Researcher: How does an antibody grip a largely helical surface where hydrophobic side chains lie beside a run of glutamates? It has to cover the greasy groups without stranding the charged ones away from water. The target is the HPr-rel-A system PqqD family peptide chaperone from a Leptospiraceae bacterium.

Its sequence is: MSYSYLKNLAFSDSGFLFDPGTGSTYTVNETGLFILNLLKINKEQNEIIQLLLEEYETTKEQAERDFSDLIIQLKSLRLIK

The starting antibody Fv is: VH: DVQLQESGPSLVKPSQTLSLTCSVTGDSVTSGVWSWIRKFPGNRLEYMGYVYQEGDTTYNPSLKSRISITRDTSKNQYYLDLNSVTTEDTATYYCANKPGRYWGQGTLVTVSA VL: DIVLTQSPATLSVTPGNSVSLSCRASQSVIYFLHWYQQKSHESPRLLIKAAKTLMSGIPSRFSGSGSGTDFTLSINSVETEDFGMYFCQQVIQLISTFGGGTKLEIK

Computed backbone of the complex, before any changes:
Amino acid sequence: MSYSYLKNLAFSDSGFLFDPGTGSTYTVNETGLFILNLLKINKEQNEIIQLLLEEYETTKEQAERDFSDLIIQLKSLRLIK
Amino acid sequence: DVQLQESGPSLVKPSQTLSLTCSVTGDSVTSGVWSWIRKFPGNRLEYMGYVYQEGDTTYNPSLKSRISITRDTSKNQYYLDLNSVTTEDTATYYCANKPGRYWGQGTLVTVSA
Amino acid sequence: DIVLTQSPATLSVTPGNSVSLSCRASQSVIYFLHWYQQKSHESPRLLIKAAKTLMSGIPSRFSGSGSGTDFTLSINSVETEDFGMYFCQQVIQLISTFGGGTKLEIK
Repeated sequence: MSYSYLKNLAFSDSGFLFDPGTGSTYTVNETGLFILNLLKINKEQNEIIQLLLEEYETTKEQAERDFSDLIIQLKSLRLIK
Repeated sequence: DVQLQESGPSLVKPSQTLSLTCSVTGDSVTSGVWSWIRKFPGNRLEYMGYVYQEGDTTYNPSLKSRISITRDTSKNQYYLDLNSVTTEDTATYYCANKPGRYWGQGTLVTVSA
Repeated sequence: DIVLTQSPATLSVTPGNSVSLSCRASQSVIYFLHWYQQKSHESPRLLIKAAKTLMSGIPSRFSGSGSGTDFTLSINSVETEDFGMYFCQQVIQLISTFGGGTKLEIK
């Protein structure tokens, strides 16, 4: 899975994303922004899940679902392959 | 409501194993992320490692060959073992949860011949 | 390894004045940076997580700013209870690192 395209996106603290290549805009919640920023620097899934457990009151199962849901959305938007 | 308390020896001789206990109340050591952090003379903080839900561990690479973090779920405690200590391991040792909301009071361990 | 450099090492201030404490990272940590206070004979106290999020129970005179490599902890109108050590911590890695600290002391 290549995440290199995410480096082209402009991110706000509020979860607003802008793709200057396409002109498209997107929004993500706080955990989505957390995951996206880590994908952008090529962190592996297991490390991202572990960082979520460290920084949020969540379960491993919920963190895994949040990660999977984001990946499905990014693929559908063609922001990752 | 969550409280952590370190216990163990205050003096350890070089080449021995430093062993500390963290007793946890108000939460279970079977959930969450439970860590050890130390503060050297001169106020330098070092993150040593942690244990979490399934007993998995992550250790600071600088300590990897010497450190072991384990837990006892029946006592609601987790432990630090640091092997082959030297005087450079003299520090105040803290147990803490992640993300660092709850800390123990800290225990000074001196490594001296 | 990610090195966090805090400056100044010591900051002397008269209560009532405002101060800013600097933390600079050797490489980008995005917003994955926490701030702690540690008073004499106490454990560290988490003040701010994720560069800017003030923890519950922390007075509003504390605020955080910055992203990437440059971060600032600001204390508006310092009170006598604020004197002590302040540390930044990067949390972009599983094993984090801390800055060397800034000592805030009475002038």

Modeller: The structures, and whether each swap helps or harms binding, are computed predictions that no measurement has checked. HC and LC mark the binder's heavy and light chains, numbered sequentially along each chain. Each step makes one swap in the parent, the best design so far.

Researcher: What does LC I92V do in CDR-L3?

Modeller: Its predicted effect is negative. Valine keeps the backbone hydrogen bond to target Lys43 but, being one carbon smaller, no longer reaches target Ile41. That lost hydrophobic contact may be the cost, and isoleucine stays.

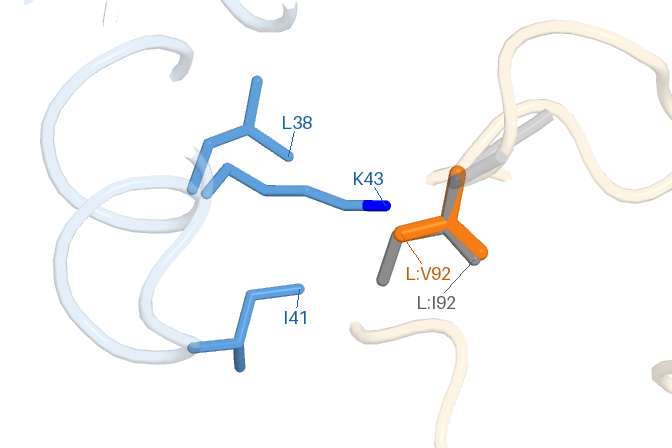
LC I92V is shown with the old side chain gray, the new one orange, and target Leu38, Ile41 and Lys43 blue. Only one of the repeated predictions is pictured each time, with dashes for its possible hydrogen bonds; the text goes by what most predictions agree on, which may be fewer bonds.

Researcher: And LC L94K, in the same loop?

Modeller: The prediction is strongly negative, so the parent stands. Leucine rests against target Glu47, Gln50 and Leu51, while the lysine variant cannot be placed reliably. A long, charged chain may suit this spot poorly despite the nearby acid, but there are no dependable contacts to show it.

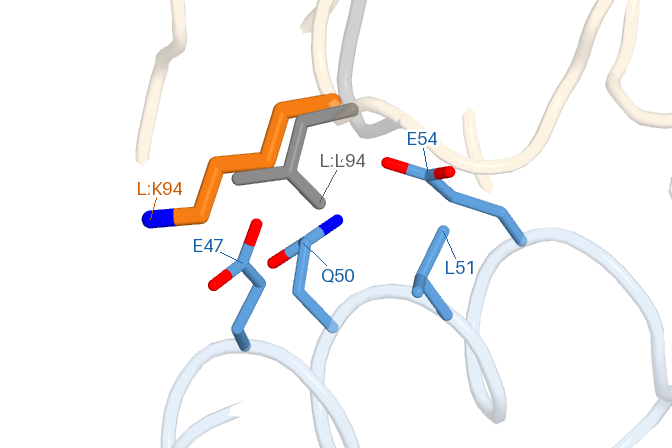
LC L94K appears with target Glu47, Gln50, Leu51 and Glu54.

Researcher: What about HC T58R in CDR-H2?

Modeller: This step has a negative predicted effect. Threonine hydrogen-bonds to target Gln50, whereas arginine finds no lasting partner. HC Pro99 also loses target Glu55, and LC Tyr31 loses target Leu33 and Phe34, suggesting that the bulky replacement disturbs the wider fit. Threonine remains.

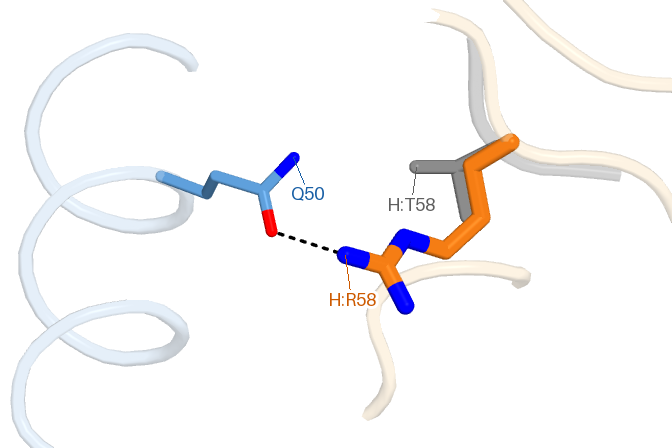
HC T58R is drawn with target Gln50.

Researcher: How does HC Y52F fare in that loop?

Modeller: The computed effect is negative, and tyrosine is kept. Phenylalanine still touches target Gln50 and adds target Leu53, so the contacts do not explain the decline.

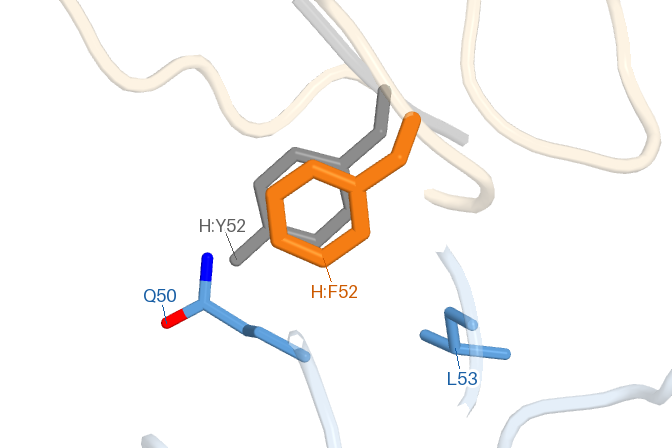
HC Y52F is shown beside target Gln50 and Leu53.

Researcher: What happens with LC F32M in CDR-L1?

Modeller: The predicted effect is positive, and this becomes the parent. Phenylalanine lies against target Phe34, Asn37 and Leu38; methionine keeps the two hydrophobic partners and drops the polar asparagine. Its flexible chain may fit the patch better than a rigid ring. Elsewhere, HC Lys98 gains a salt bridge to target Glu55.

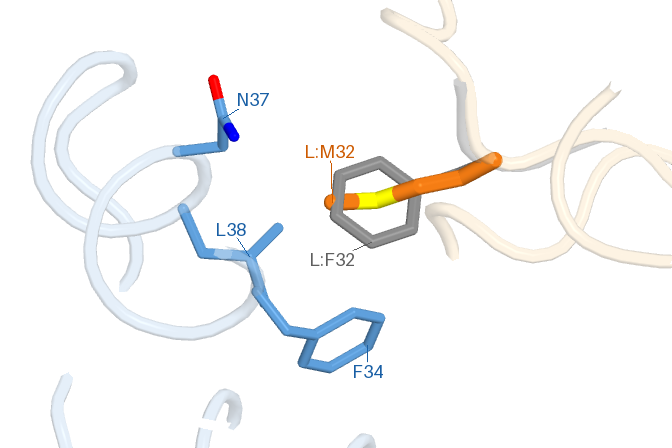
LC F32M appears with target Phe34, Asn37 and Leu38.

Researcher: Back in CDR-H2, what does HC Q53D do?

Modeller: Predicted binding is about unchanged. In this parent, glutamine touches target Leu53 and Lys60. Aspartate adds a salt bridge to that lysine but gives up the leucine, and the two changes may cancel. The swap is not carried forward.

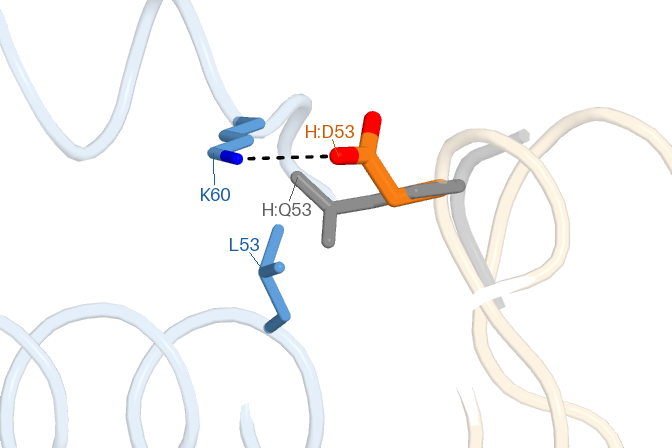
HC Q53D is drawn with target Leu53 and Lys60.

Researcher: And LC V91M in CDR-L3?

Modeller: It comes out negative in the prediction. Valine sits against target Glu55, but methionine meets target Glu54 instead, and the salt bridge from HC Lys98 to target Glu55 disappears. The longer chain probably unsettles the fit around these acids, so valine stays.

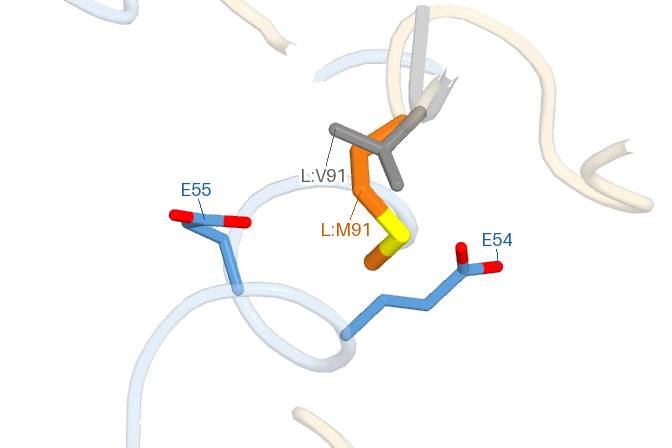
LC V91M is shown with target Glu54 and Glu55.

Researcher: What comes of LC L94M?

Modeller: A large negative effect is predicted, and leucine is retained. Both residues touch target Glu47, Gln50 and Leu51, so the partners alone give no explanation. Shape may matter, since methionine, like lysine, is longer than leucine and unbranched.

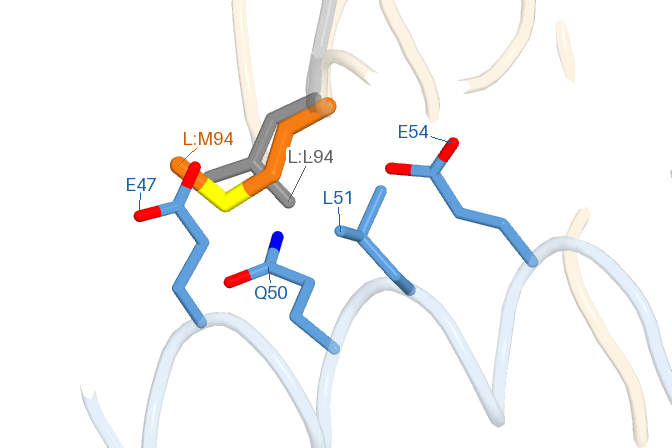
LC L94M appears beside target Glu47, Gln50, Leu51 and Glu54.

Researcher: How about HC K98S in CDR-H3?

Modeller: The modelled effect is positive, so serine joins the parent. Lysine forms salt bridges with target Glu54 and Glu55. Serine gives up both yet still touches target Glu54, which HC Val33 in CDR-H1 now reaches too. Burying a charge means stripping away its water, and perhaps these bridges do not repay that cost, or the smaller residue allows a closer fit.

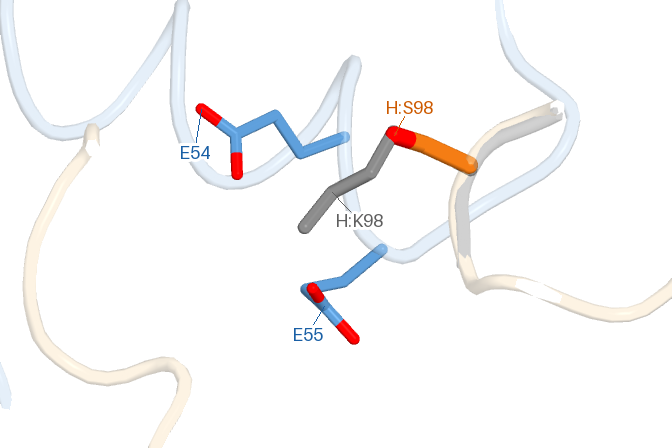
HC K98S is drawn with target Glu54 and Glu55.

Researcher: What does LC Y31R do in CDR-L1?

Modeller: Its predicted effect is strongly negative. Tyrosine leans on target Leu33 and hydrogen-bonds to the backbone of target Phe34. Arginine trades both for a salt bridge with target Asp13, apparently a poor exchange. The parent is unchanged.

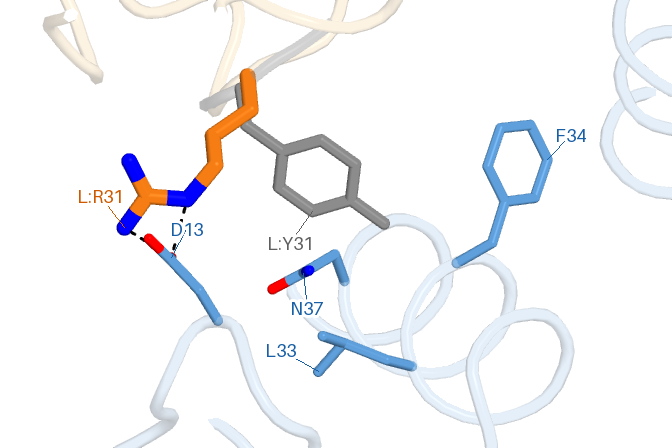
LC Y31R is shown with target Asp13, Leu33, Phe34 and Asn37.

Researcher: And LC Y31F at the same position?

Modeller: That is also strongly negative in the prediction, so tyrosine stays. Phenylalanine contacts target Leu33, Phe34 and Asn37, but has no hydroxyl for the backbone hydrogen bond. Both replacements lose that bond, which suggests it is an anchor that neither ring contact nor a salt bridge makes up for.

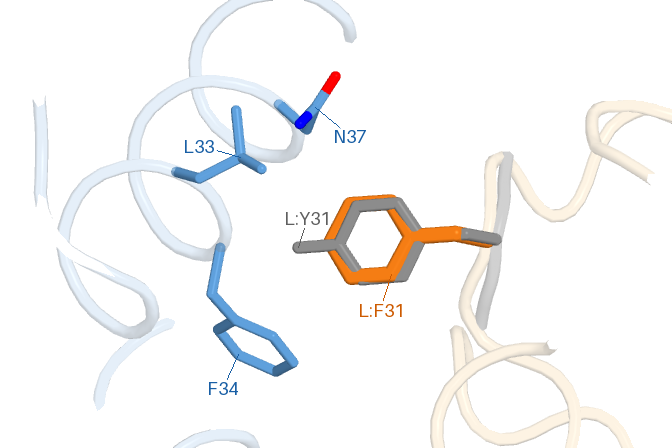
LC Y31F appears with target Leu33, Phe34 and Asn37.

Researcher: What about LC I92L?

Modeller: The predicted effect is neutral, and isoleucine remains. Leucine keeps target Ile41 and touches target Lys43, though without the backbone hydrogen bond. Valine keeps that bond and fares worse, so reaching target Ile41 seems the more important job.

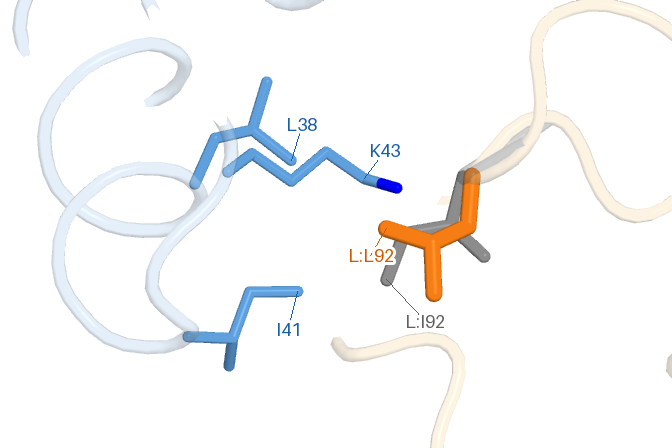
LC I92L is drawn beside target Leu38, Ile41 and Lys43.

Researcher: How does HC Y52D turn out?

Modeller: Computed binding hardly moves, so the parent stands. Here tyrosine hydrogen-bonds to target Gln50 and lies against it and target Leu53; aspartate keeps only the bond. HC Thr58 loses its own bond to target Gln50. In return, HC Glu54 forms a salt bridge with target Lys60, while HC Gln53 and HC Ser98 bond to the backbones of target Thr58 and Glu54, respectively. These changes may balance. Unlike phenylalanine, tyrosine and aspartate both have a polar tip, which may be useful here.

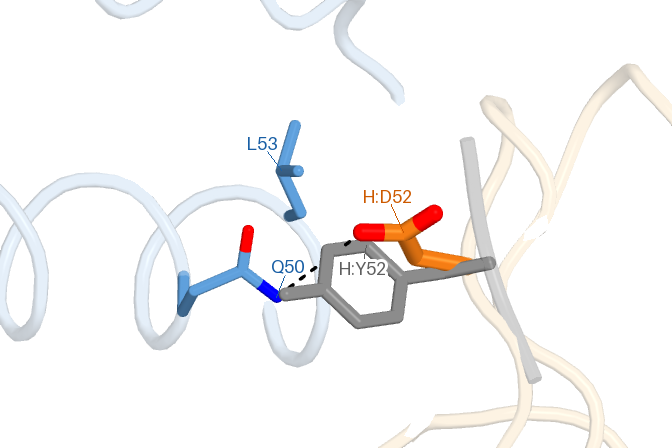
HC Y52D is shown with target Gln50 and Leu53.

Researcher: What happens with HC G100K in CDR-H3?

Modeller: This swap has a positive predicted effect and enters the parent. Glycine has no stable partner, whereas lysine lies along target Glu57 and forms a salt bridge with it. HC Pro99 also gains target Tyr56 and Glu57, and HC Arg101 pairs with target Glu55. The added charge plausibly draws the loop onto this acidic stretch.

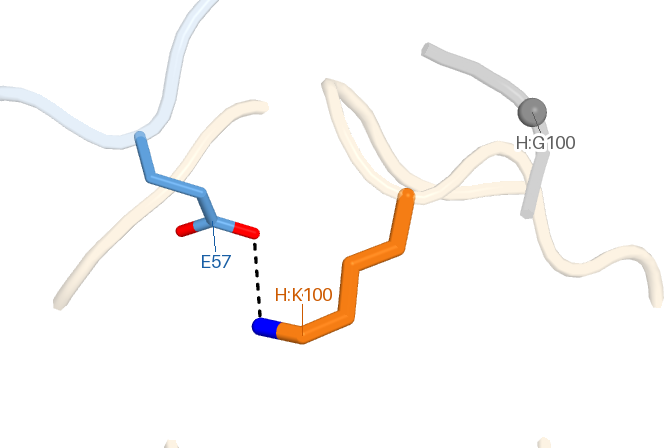
HC G100K appears with target Glu57, with the old binder overlaid on the new pose.

Researcher: And HC Y50L in CDR-H2?

Modeller: The prediction is essentially level, and the swap is set aside. Leucine still touches target Glu54 but loses tyrosine's hydrogen bonds to it and to target Gln50. HC Tyr52 and HC Thr58 lose their bonds to that glutamine too. HC Gln53 leaves target Lys60 and bonds to the backbone of target Thr58, while HC Glu54 meets target Lys60 and nears the like-charged target Glu61. The contacts do not make clear why so much rearrangement costs so little.

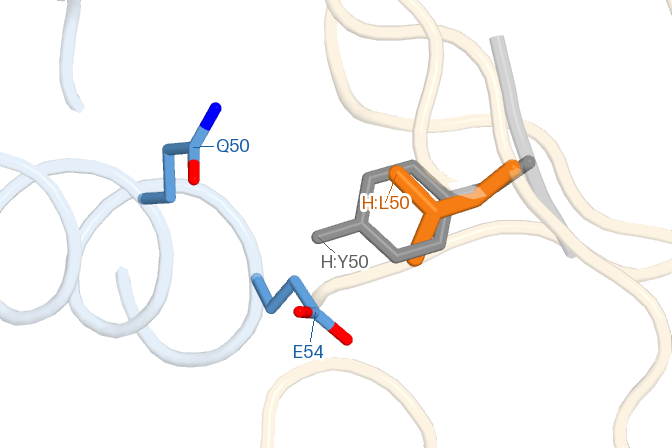
HC Y50L is drawn with target Gln50 and Glu54.

Researcher: What does LC L94V do?

Modeller: Its modelled effect is neutral, so leucine stays. Valine touches the same target Glu47, Gln50 and Leu51. Set beside lysine and methionine, it suggests that this position prefers a compact, branched hydrophobic side chain.

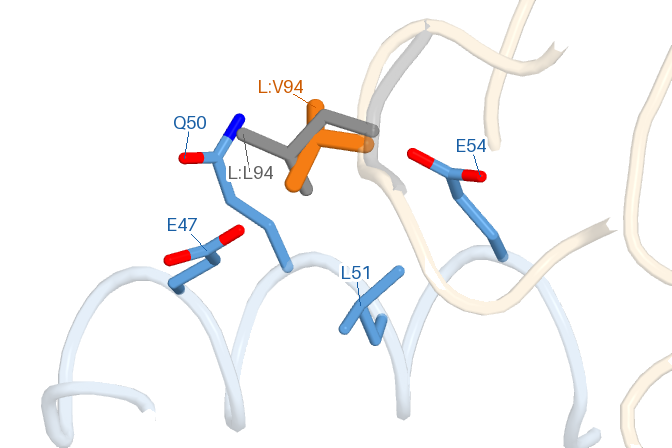
LC L94V is shown beside target Glu47, Gln50, Leu51 and Glu54.

Researcher: Which design is best overall?

Modeller: The one carrying LC F32M, HC K98S and HC G100K. Its predicted binding is far better than that of the starting design, and its interface is modelled with confidence.

Its sequence is: VH: DVQLQESGPSLVKPSQTLSLTCSVTGDSVTSGVWSWIRKFPGNRLEYMGYVYQEGDTTYNPSLKSRISITRDTSKNQYYLDLNSVTTEDTATYYCANSPKRYWGQGTLVTVSA VL: DIVLTQSPATLSVTPGNSVSLSCRASQSVIYMLHWYQQKSHESPRLLIKAAKTLMSGIPSRFSGSGSGTDFTLSINSVETEDFGMYFCQQVIQLISTFGGGTKLEIK

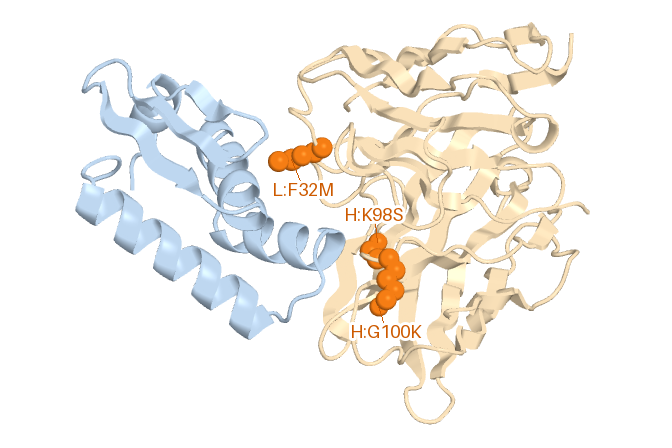
The whole final complex is shown with the target pale blue, the binder pale orange, and side chains that differ from the start as orange spheres.

Researcher: So what does this target want from a binder?

Modeller: On the light chain, the predictions favor close hydrophobic fit with a polar anchor. That means tyrosine at LC 31, bonding to the backbone of target Phe34, and flexible methionine at LC 32 against target Phe34 and Leu38. LC 92 does best with isoleucine or leucine, long enough to reach target Ile41. LC 91 prefers valine to methionine beside target Glu55, and LC 94 takes branched leucine or valine against target Leu51.

On the heavy chain, they favor carefully placed charge: small, neutral serine at HC 98 by target Glu54, and lysine at HC 100 facing target Glu57, with HC Pro99 and HC Arg101 engaging the same acidic stretch. Around target Gln50, they favor threonine at HC 58 and a side chain able to hydrogen-bond at HC 52, while HC 50 and HC 53 each tolerate the one alternative tried.

They argue against losing the hydroxyl of LC Tyr31, shortening LC 92, or putting long side chains at LC 91, LC 94 or HC 58. Nor do they reward salt bridges as such: on this surface, a charge appears to help only where it fits without displacing useful contacts.